Researcher: The binder covers a largely helical surface of a MarR family DNA-binding transcriptional regulator from Micrococcales, where acidic side chains lie beside a short loop and a hydrophobic patch. It is an antibody Fv.

The target sequence is: MAANRPIGFWLRLVDGLINEQFDATVEEHGVTRRQWQIMNVLAEAPATAAELNESLKPFFTQTAEESSAEHLDELLESNWITDDDGKYSLTELGRKSLTLLGDVVDRNRKQVTEGVSDREYEATLDVLQRMARNLGWEG

The starting design is: VH: EVQLQQSGPELVKPGASVKVSCKASGYTFTDGIIYWVKQNHGESLEWIAYIHPESGSSFYNQKFQGKATVTLDKSSSTAFMHLNSLTSEDSAVYYCARSQLLLGFWGQGTLVTVSA VL: QAVVTQESALTTSPGETVTLTCRSSTGRSIDRYAVNWVQEKPDHLFSGLIGVRNKRNPGVPARFSGSLTGDKAVLTITGAQTEDEAIYFCALNHPLQWVFGGGTKLTVL

Folding the sequences together gives this model.
């Protein structure tokens, strides 16, 4: 009787499964979510640790800075990034790695909607946005 | 069923080149990364390269940079690995493998023997 | 850089529980790697058993399980069967770079 459960159950389940799939996808390649975020920031421009922390601030917890340092150390060890007097940049290897990971992530997002028509998907988004606005979202 | 069918064994001389094929069936070819792996004579495994079937993006083990080139042909659902300038150190069994999240399917292997 | 260490050989009997271990030389906690277990049966028949987050691949018997403890990964076969006689490789992914262990030859007598 899965159809009898309220919408909140389904929203939490689907969101949780999407996030789990994303994490598993990057983890298969030895990459953490934080490292993915760092690399995407560096793809736009070189950055210092302070600039990285500012760009990633919405995702941090109380201990996030310590976690970021470990992630940076691993990216340095892999030669995906370089440190030039505190300014981090992607290497050529890092850019190729990010391109490959991006392709994999893009493909997995398409799997979420397999068997779901474009009309069904668009209607779902519209319904969810209307519900969000009813609840005070200003978008 | 997912299957990765590799080309047959190769006996070649030093300095030659070889092209190993890996034909995929039983799934949508663009749904997973193709890995290439070398097995030295009953010993260790070494990864060689990845290739993403949709985009053609590839990523190489630095040890095999310049030695191996990976390509694909979407129309035949086939991945290829070209090995150049072969020496006796390249004699091994070579595998293609597929991973999509938690899946790990391997081809049957292609024996390459480099002998004078 | 990393060296991945496994037992070279283990012997067990049908019905016994056996554990295979896998360590990295780096001293880094094993959960910082993507850990995979691969089985090689005779005639070069390779198949993936356990992937990230210790999930079994589809079709892999429930007697195979993985776990991570400190600096090592463990493959457990609960109630070994004669068809489990094989070589077991662990592979650690060090961002997009697989490093394989030397393999453990499991004999089931």
């Amino acid at each position: 009787m899965a159809a009898n459960r309220p919408i909140g159950f389904w929203l939490r389940l689907v969101d949780g499964l999407i996030n789990e799939q994303f994490d598993a996808t990057v983890e298969e390649h030895g990459v953490t979510r934080r490292q993915w975020q760092i690399m995407n920031v560096l793809a736009e421009a070189p950055a210092t640790a302070a600039e990285l922390n500012e760009s990633l601030k919405p995702f941090f917890t109380q201990t996030a800075e310590e976690s970021s340092a470990e992630h940076l150390d691993e990216l340095l060890e892999s030669n995906w990034i370089t440190d030039d007097d505190g300014k981090y940049s992607l290497t050529e290897l890092g850019r190729k790695s990010l391109t490959l990971l991006g392709d994999v992530v893009d493909r997995n997002r398409k799997q979420v909607t397999e068997g779901v028509s474009d009309r069904e998907y668009e209607a779902t988004l519209d319904v969810l946005q209307r519900m969000a606005r009813n609840l005070g979202w200003e978008g | 069923e997912v299957q990765l069918q590799q080309s047959g064994p190769e006996l070649v001389k030093p300095g030659a080149s070889v092209k190993v094929s890996c034909k995929a069936s039983g799934y949508t070819f663009t749904d997973g990364i193709i890995y290439w792996v070398k097995q030295n004579h009953g010993e260790s495994l070494e990864w060689i390269a990845y290739i993403h079937p949709e985009s053609g993006s590839s990523f190489y083990n630095q040890k095999f940079q310049g030695k191996a080139t990976v390509t694909l042909d979407k129309s035949s659902s086939t991945a290829f690995m070209h090995l150049n300038s072969l020496t006796s150190e390249d004699s091994a069994v070579y595998y293609c493998a597929r991973s999509q999240l938690l899946l790990g399917f391997w081809g049957q292997g292609t024996l390459v023997t480099v002998s004078a | 850089q990393a060296v991945v260490t496994q037992e070279s050989a283990l012997t067990t009997s049908p019905g016994e529980t056996v554990t295979l271990t896998c360590r990295s030389s780096t001293g880094r906690s094993i959960d910082r790697y993507a850990v995979n277990w691969v089985q090689e049966k005779p005639d070069h028949l390779f198949s993936g058993l356990i992937g990230v987050r210790n999930k079994r691949n589809p079709g892999v018997p429930a007697r195979f399980s993985g776990s991570l403890t400190g600096d090592k990964a463990v493959l457990t076969i609960t109630g070994a069967q004669t068809e489990d006689e094989a070589i077991y490789f662990c592979a650690l992914n060090h961002p997009l770079q697989w490093v394989f262990g030397g393999g453990t030859k499991l004999t089931v007598l």

Modeller: Every structure here is a prediction, and every statement about binding comes from computation, not measurement. Binder residues carry HC or LC for the heavy or light chain, numbered sequentially along each. Residues without a prefix are the target's.

Researcher: What comes of HC isoleucine 33 to aspartate with LC leucine 96 to phenylalanine?

Modeller: Predicted affinity rises, and this design becomes the current lead. In CDR-H1, HC Ile33 rests against His29 and Val104, whereas the aspartate takes over a salt bridge to Arg107 from HC Asp31. In CDR-L3, LC Phe96 keeps the leucine's packing against His29, Trp80, Ser97, Leu100 and Leu101, though not its backbone hydrogen bond. Charge pairing and an aromatic ring both suit these surroundings, but their effects can't be separated.

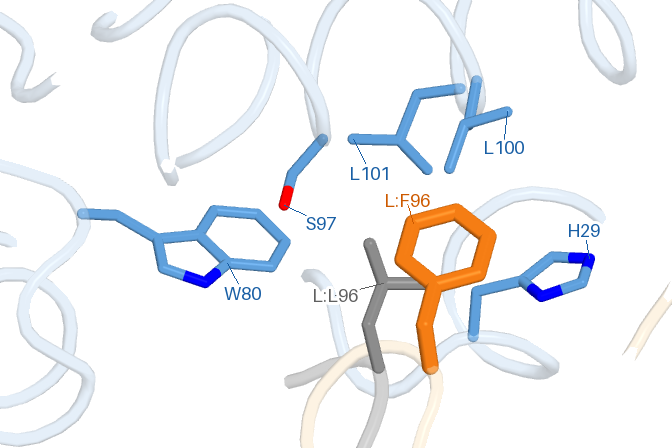
LC leucine 96 to phenylalanine beside His29, Trp80 and Leu100, with the old side chain gray, the new one orange and target residues blue. Throughout, dashed lines are the polar contacts of just the one model drawn; the text counts only contacts that most of the models share.

Researcher: And HC tyrosine 35 to asparagine with LC proline 95 to isoleucine?

Modeller: Predicted affinity is essentially unchanged, so the lead stays. HC Tyr35 only grazes His29, and the asparagine finds no lasting partner. LC Ile95 keeps the proline's contact with Trp80, adding Ser78 and backbone hydrogen bonds to His29 and Gly30. HC Ser99 loses its bond to Glu28, so gains and losses may cancel.

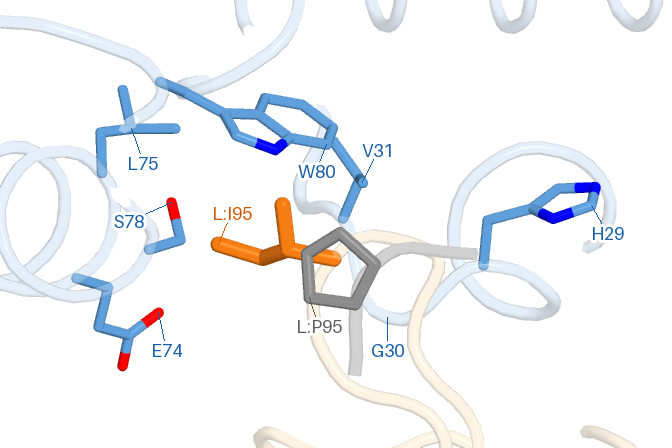
LC proline 95 to isoleucine, with His29, Gly30, Ser78 and Trp80.

Researcher: How about HC serine 57 to leucine and HC serine 99 to tyrosine?

Modeller: The calculation strongly disfavors them. HC Leu57, in CDR-H2, trades a hydrogen bond to Asp103 for packing against Lys96, Thr99 and Leu100. In CDR-H3, HC Ser99 hydrogen-bonds to Glu28, while the tyrosine lies against that residue and bonds to its backbone. The links from HC Ser55 to Asp103 and HC Asp33 to Arg107 also disappear. Small hydroxyl side chains probably suit these carboxylates better.

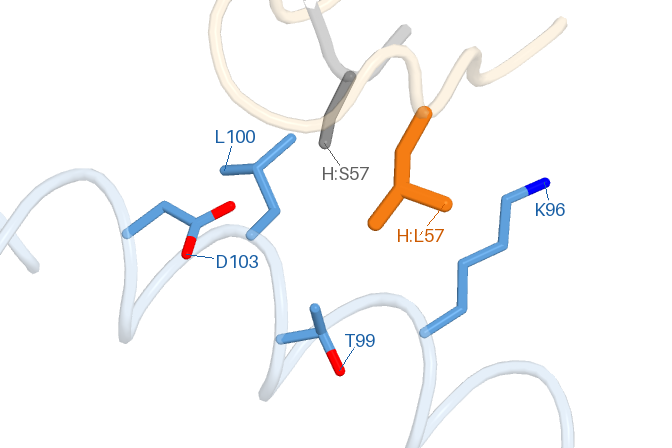
HC serine 57 to leucine near Lys96, Thr99, Leu100 and Asp103.

Researcher: What about HC aspartate 33 to histidine with HC leucine 101 to phenylalanine?

Modeller: Predicted affinity falls sharply. In the lead, HC Asp33 pairs with Arg107, and HC Leu101 covers Ala24 and Glu28. The variant can't be placed reliably on the target, so there are no new contacts to interpret. Removing the negative charge is one possible cause.

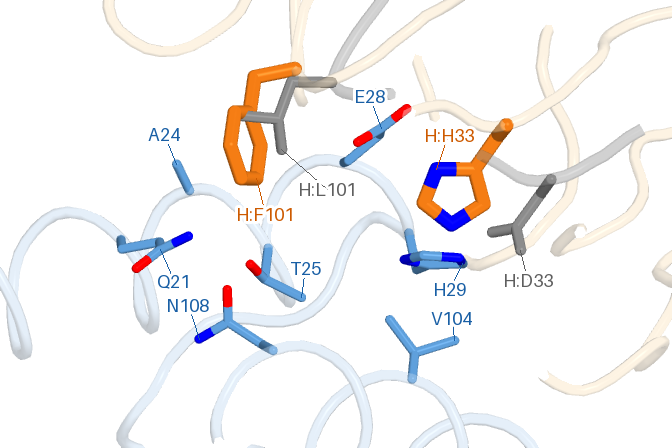
HC leucine 101 to phenylalanine and HC aspartate 33 to histidine, with Ala24, Glu28, His29 and Val104.

Researcher: Suppose HC leucine 101 to phenylalanine comes with HC leucine 102 to histidine instead?

Modeller: That pair is favored by the calculation and becomes the current lead. HC Phe101 retains the leucine's backbone hydrogen bond to Glu28 and spreads over Gln21, Ala24 and Thr25. HC 102 only brushes Glu28 either way, and LC Lys55 gains a salt bridge to Glu20. The ring evidently can fit, which points suspicion at HC His33 in the previous design.

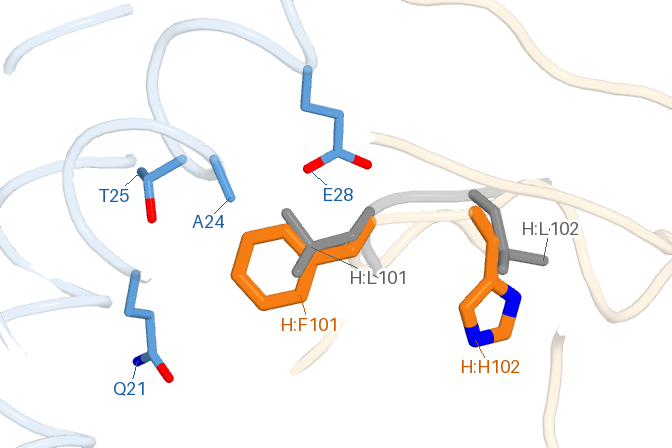
HC leucine 101 to phenylalanine and HC leucine 102 to histidine, with Gln21, Ala24, Thr25 and Glu28.

Researcher: What do HC tyrosine 50 to methionine and HC serine 58 to tyrosine do?

Modeller: They leave predicted affinity about level, and the lead stands. HC 50 shifts its packing from His29 to Leu100, while HC 58 exchanges a backbone hydrogen bond to Lys96 for packing against it. These look like roughly even trades.

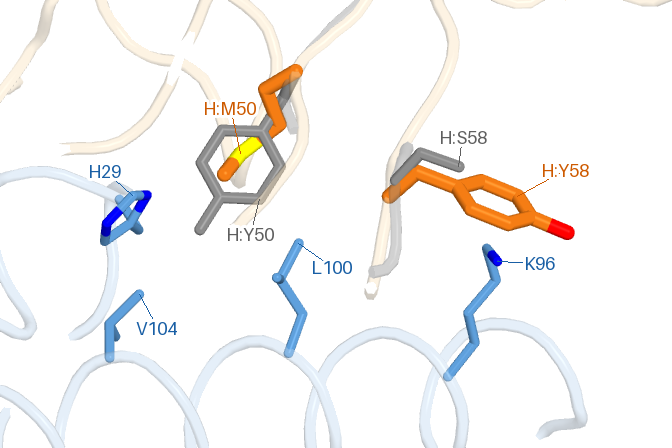
HC tyrosine 50 to methionine and HC serine 58 to tyrosine, near His29, Lys96 and Leu100.

Researcher: And HC histidine 52 to valine with HC serine 99 to proline?

Modeller: There is a large decrease in predicted affinity. HC His52 lies against Asp103, Val104 and Arg107, whereas the smaller valine meets only Leu100. Proline has no hydroxyl to offer Glu28, so that hydrogen bond goes too. Either loss could matter.

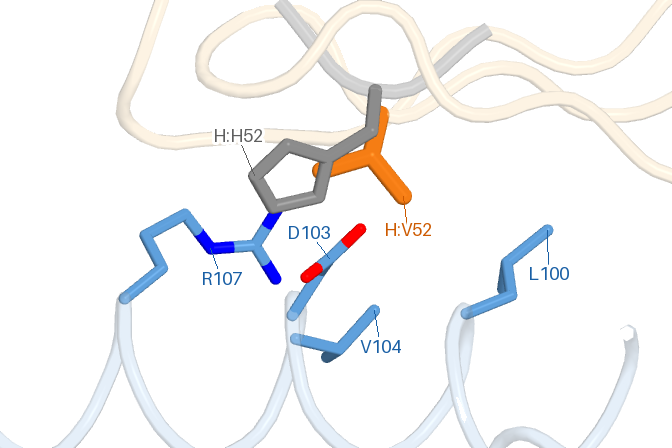
HC histidine 52 to valine beside Leu100, Asp103, Val104 and Arg107.

Researcher: How does HC threonine 30 to glutamine fare with LC asparagine 93 to arginine?

Modeller: It is heavily disfavored by the calculation. HC 30 goes from skimming Arg107 to forming a backbone hydrogen bond with it. LC Arg93 keeps the asparagine's contact with His29, adds Glu28 and Gly30, and bonds to the Glu28 backbone. These gains don't explain the drop, though a long, charged side chain may be hard to accommodate against this loop.

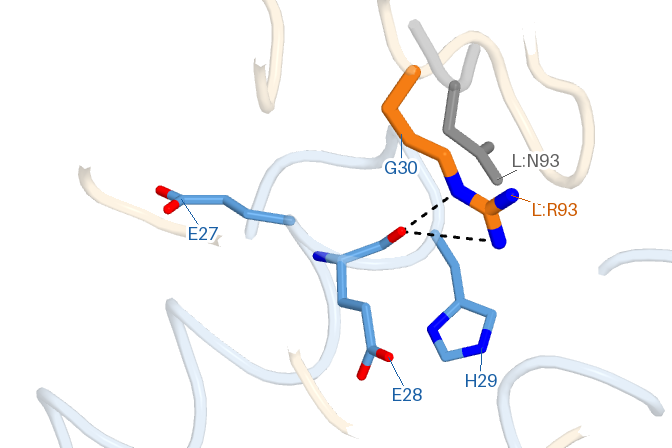
LC asparagine 93 to arginine, with Glu27, Glu28, His29 and Gly30.

Researcher: What happens with HC aspartate 33 to serine and HC histidine 52 to phenylalanine?

Modeller: Predicted affinity decreases. The serine escapes the aspartate's unfavorable closeness to Glu28, but gives up the Arg107 salt bridge and gains no stable contact. HC Phe52 keeps Val104 but leaves Asp103 and Arg107 for His29 and Leu100. That charged stretch of helix may need polar partners.

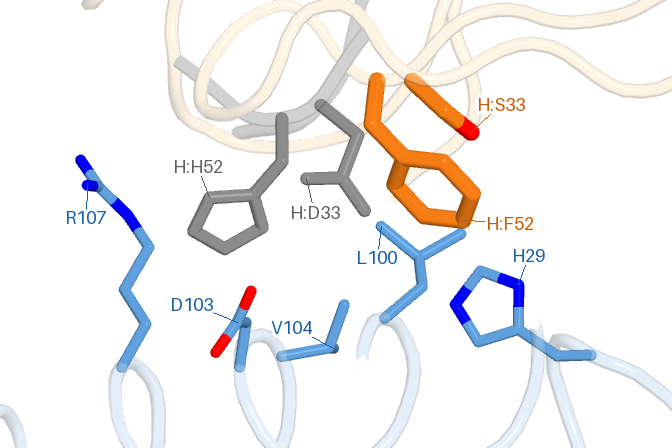
HC histidine 52 to phenylalanine and HC aspartate 33 to serine, near His29, Asp103, Val104 and Arg107.

Researcher: And HC glycine 32 to alanine with HC histidine 52 to valine?

Modeller: The calculation disfavors this design. HC 32 remains at the fringe of Arg107, while HC Val52 holds only Val104 of the histidine's partners. HC Glu54 gains a salt bridge to Lys110, apparently without compensating. The histidine seems useful, although it is never replaced alone.

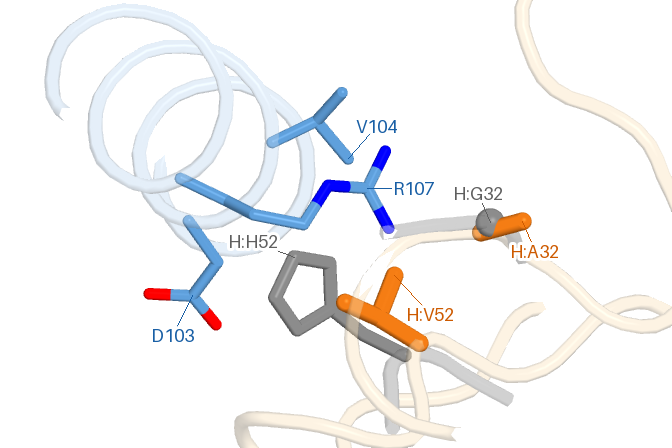
HC histidine 52 to valine and HC glycine 32 to alanine, with Asp103, Val104 and Arg107.

Researcher: What about HC threonine 30 to valine with LC arginine 32 to serine?

Modeller: Predicted affinity falls. HC Val30 gains a backbone hydrogen bond to Arg107. In CDR-L1, however, LC Arg32 forms salt bridges with Glu70 and Glu74 and a hydrogen bond with His71, all of which the short, neutral serine loses. That is the likelier cost.

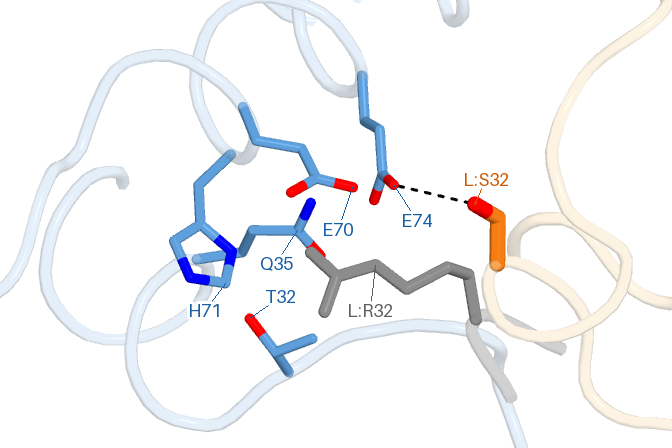
LC arginine 32 to serine near Glu70, His71 and Glu74.

Researcher: And LC arginine 32 to phenylalanine with LC phenylalanine 96 to leucine?

Modeller: Here too, predicted affinity decreases. LC Phe32 lies against Thr32, Glu70 and His71 but can't form salt bridges. LC Leu96 keeps most of the ring's contacts, exchanging Leu101 for Ser97. Both replacements of the arginine suggest that this acidic patch wants positive charge, which bulk doesn't supply.

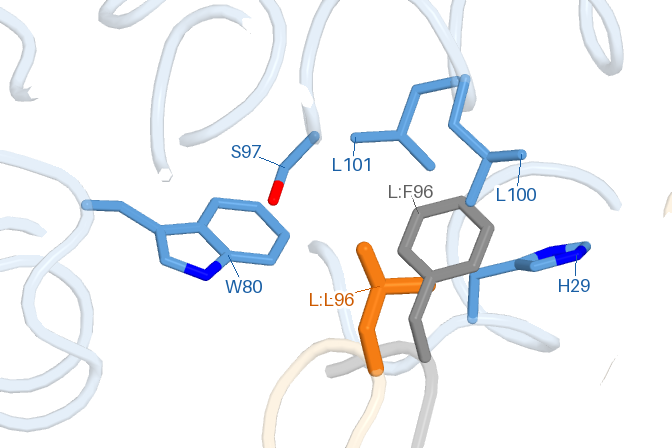
LC phenylalanine 96 to leucine among His29, Trp80, Ser97, Leu100 and Leu101.

Researcher: What follows from HC histidine 102 to isoleucine with LC proline 95 to histidine?

Modeller: Predicted affinity increases, making this the current lead. HC 102 still hardly reaches Glu28. LC His95 extends the proline's packing against Ser78 and Trp80 to Val31, Glu74 and Leu75. Its backbone bonds to His29 and Gly30, and it also hydrogen-bonds to Gln35 and Ser78. Isoleucine made those backbone bonds without a net gain, so the polar ring may be what counts, though the paired substitutions leave that uncertain.

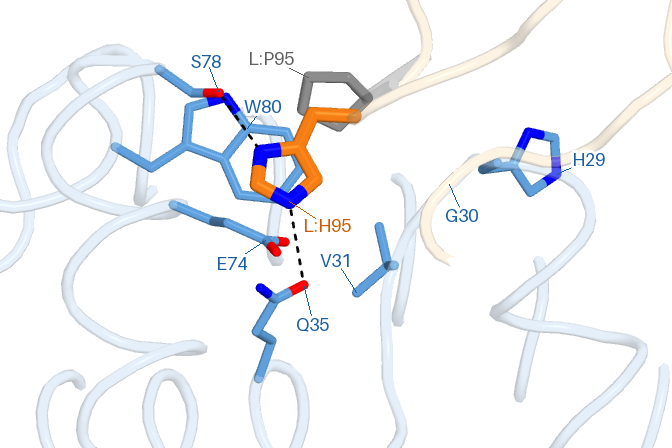
LC proline 95 to histidine, with His29, Gly30, Gln35, Ser78 and Trp80.

Researcher: How about HC serine 99 to aspartate with LC phenylalanine 96 to glutamine?

Modeller: Predicted affinity falls steeply. No dependable binding arrangement emerges, so only the old contacts offer clues. Aspartate would put a negative charge where the serine bonds to Glu28, and glutamine would bring a polar group among Trp80, Leu100 and Leu101.

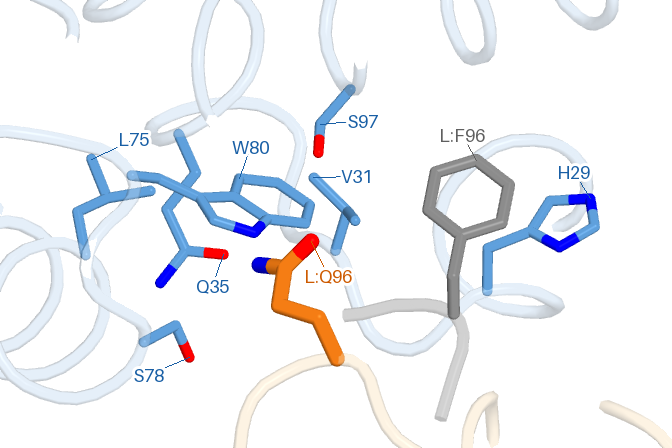
LC phenylalanine 96 to glutamine, laid onto the lead's pose, near His29, Leu75 and Trp80.

Researcher: And HC serine 58 to arginine with LC phenylalanine 96 to valine?

Modeller: Predicted affinity holds roughly steady, so the lead is retained. HC Arg58 loses the serine's backbone hydrogen bond to Lys96. LC Val96 packs less widely than the ring, but keeps Trp80, Leu100 and the backbone bond to His29. A smaller hydrophobic residue appears tolerable here.

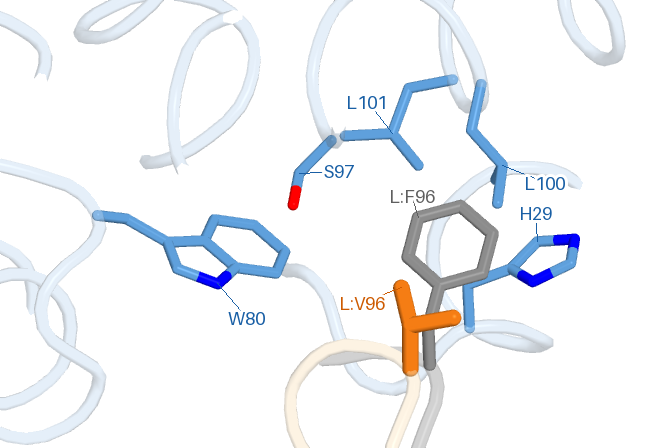
LC phenylalanine 96 to valine, with His29, Trp80, Leu100 and Leu101.

Researcher: Which design comes out best overall?

Modeller: The one carrying HC Asp33, HC Phe101, HC Ile102, LC His95 and LC Phe96. Its predicted affinity is far above the start's, and its interface is modelled confidently.

Its sequence is: VH: EVQLQQSGPELVKPGASVKVSCKASGYTFTDGDIYWVKQNHGESLEWIAYIHPESGSSFYNQKFQGKATVTLDKSSSTAFMHLNSLTSEDSAVYYCARSQFILGFWGQGTLVTVSA VL: QAVVTQESALTTSPGETVTLTCRSSTGRSIDRYAVNWVQEKPDHLFSGLIGVRNKRNPGVPARFSGSLTGDKAVLTITGAQTEDEAIYFCALNHHFQWVFGGGTKLTVL

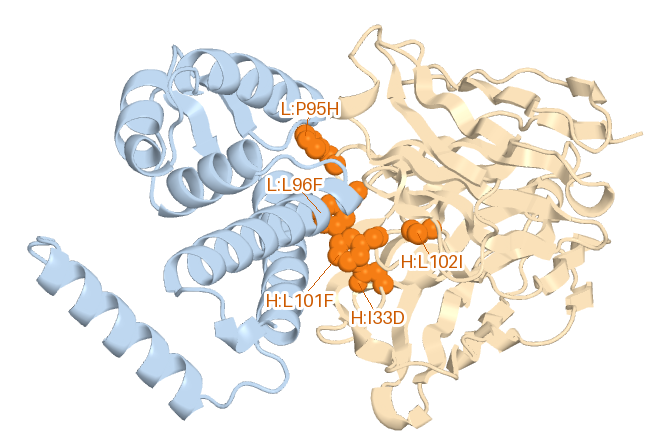
The final complex, with the target pale blue, the binder pale orange and side chains differing from the start as orange spheres.

Researcher: So what does this target want from a binder?

Modeller: The predictions favor a close fit around Glu28, His29 and Gly30, flanked by complementary charges. That means a polar ring at LC 95, a hydrophobic residue at LC 96 against Trp80 and Leu100, and phenylalanine at HC 101 over Ala24 and Thr25. Serines at HC 99 and HC 57 suit Glu28 and Asp103, with HC His52 alongside Asp103 and Val104. HC Asp33 pairs with Arg107 and LC Arg32 with Glu70 and Glu74, while the unvaried LC Arg28 and LC Arg53 meet further carboxylates.

The calculation disfavors designs that neutralize HC 33 or LC 32, replace those serines or HC His52, or put arginine at LC 93 or glutamine at LC 96. Because the substitutions come in pairs, each position's role remains an inference.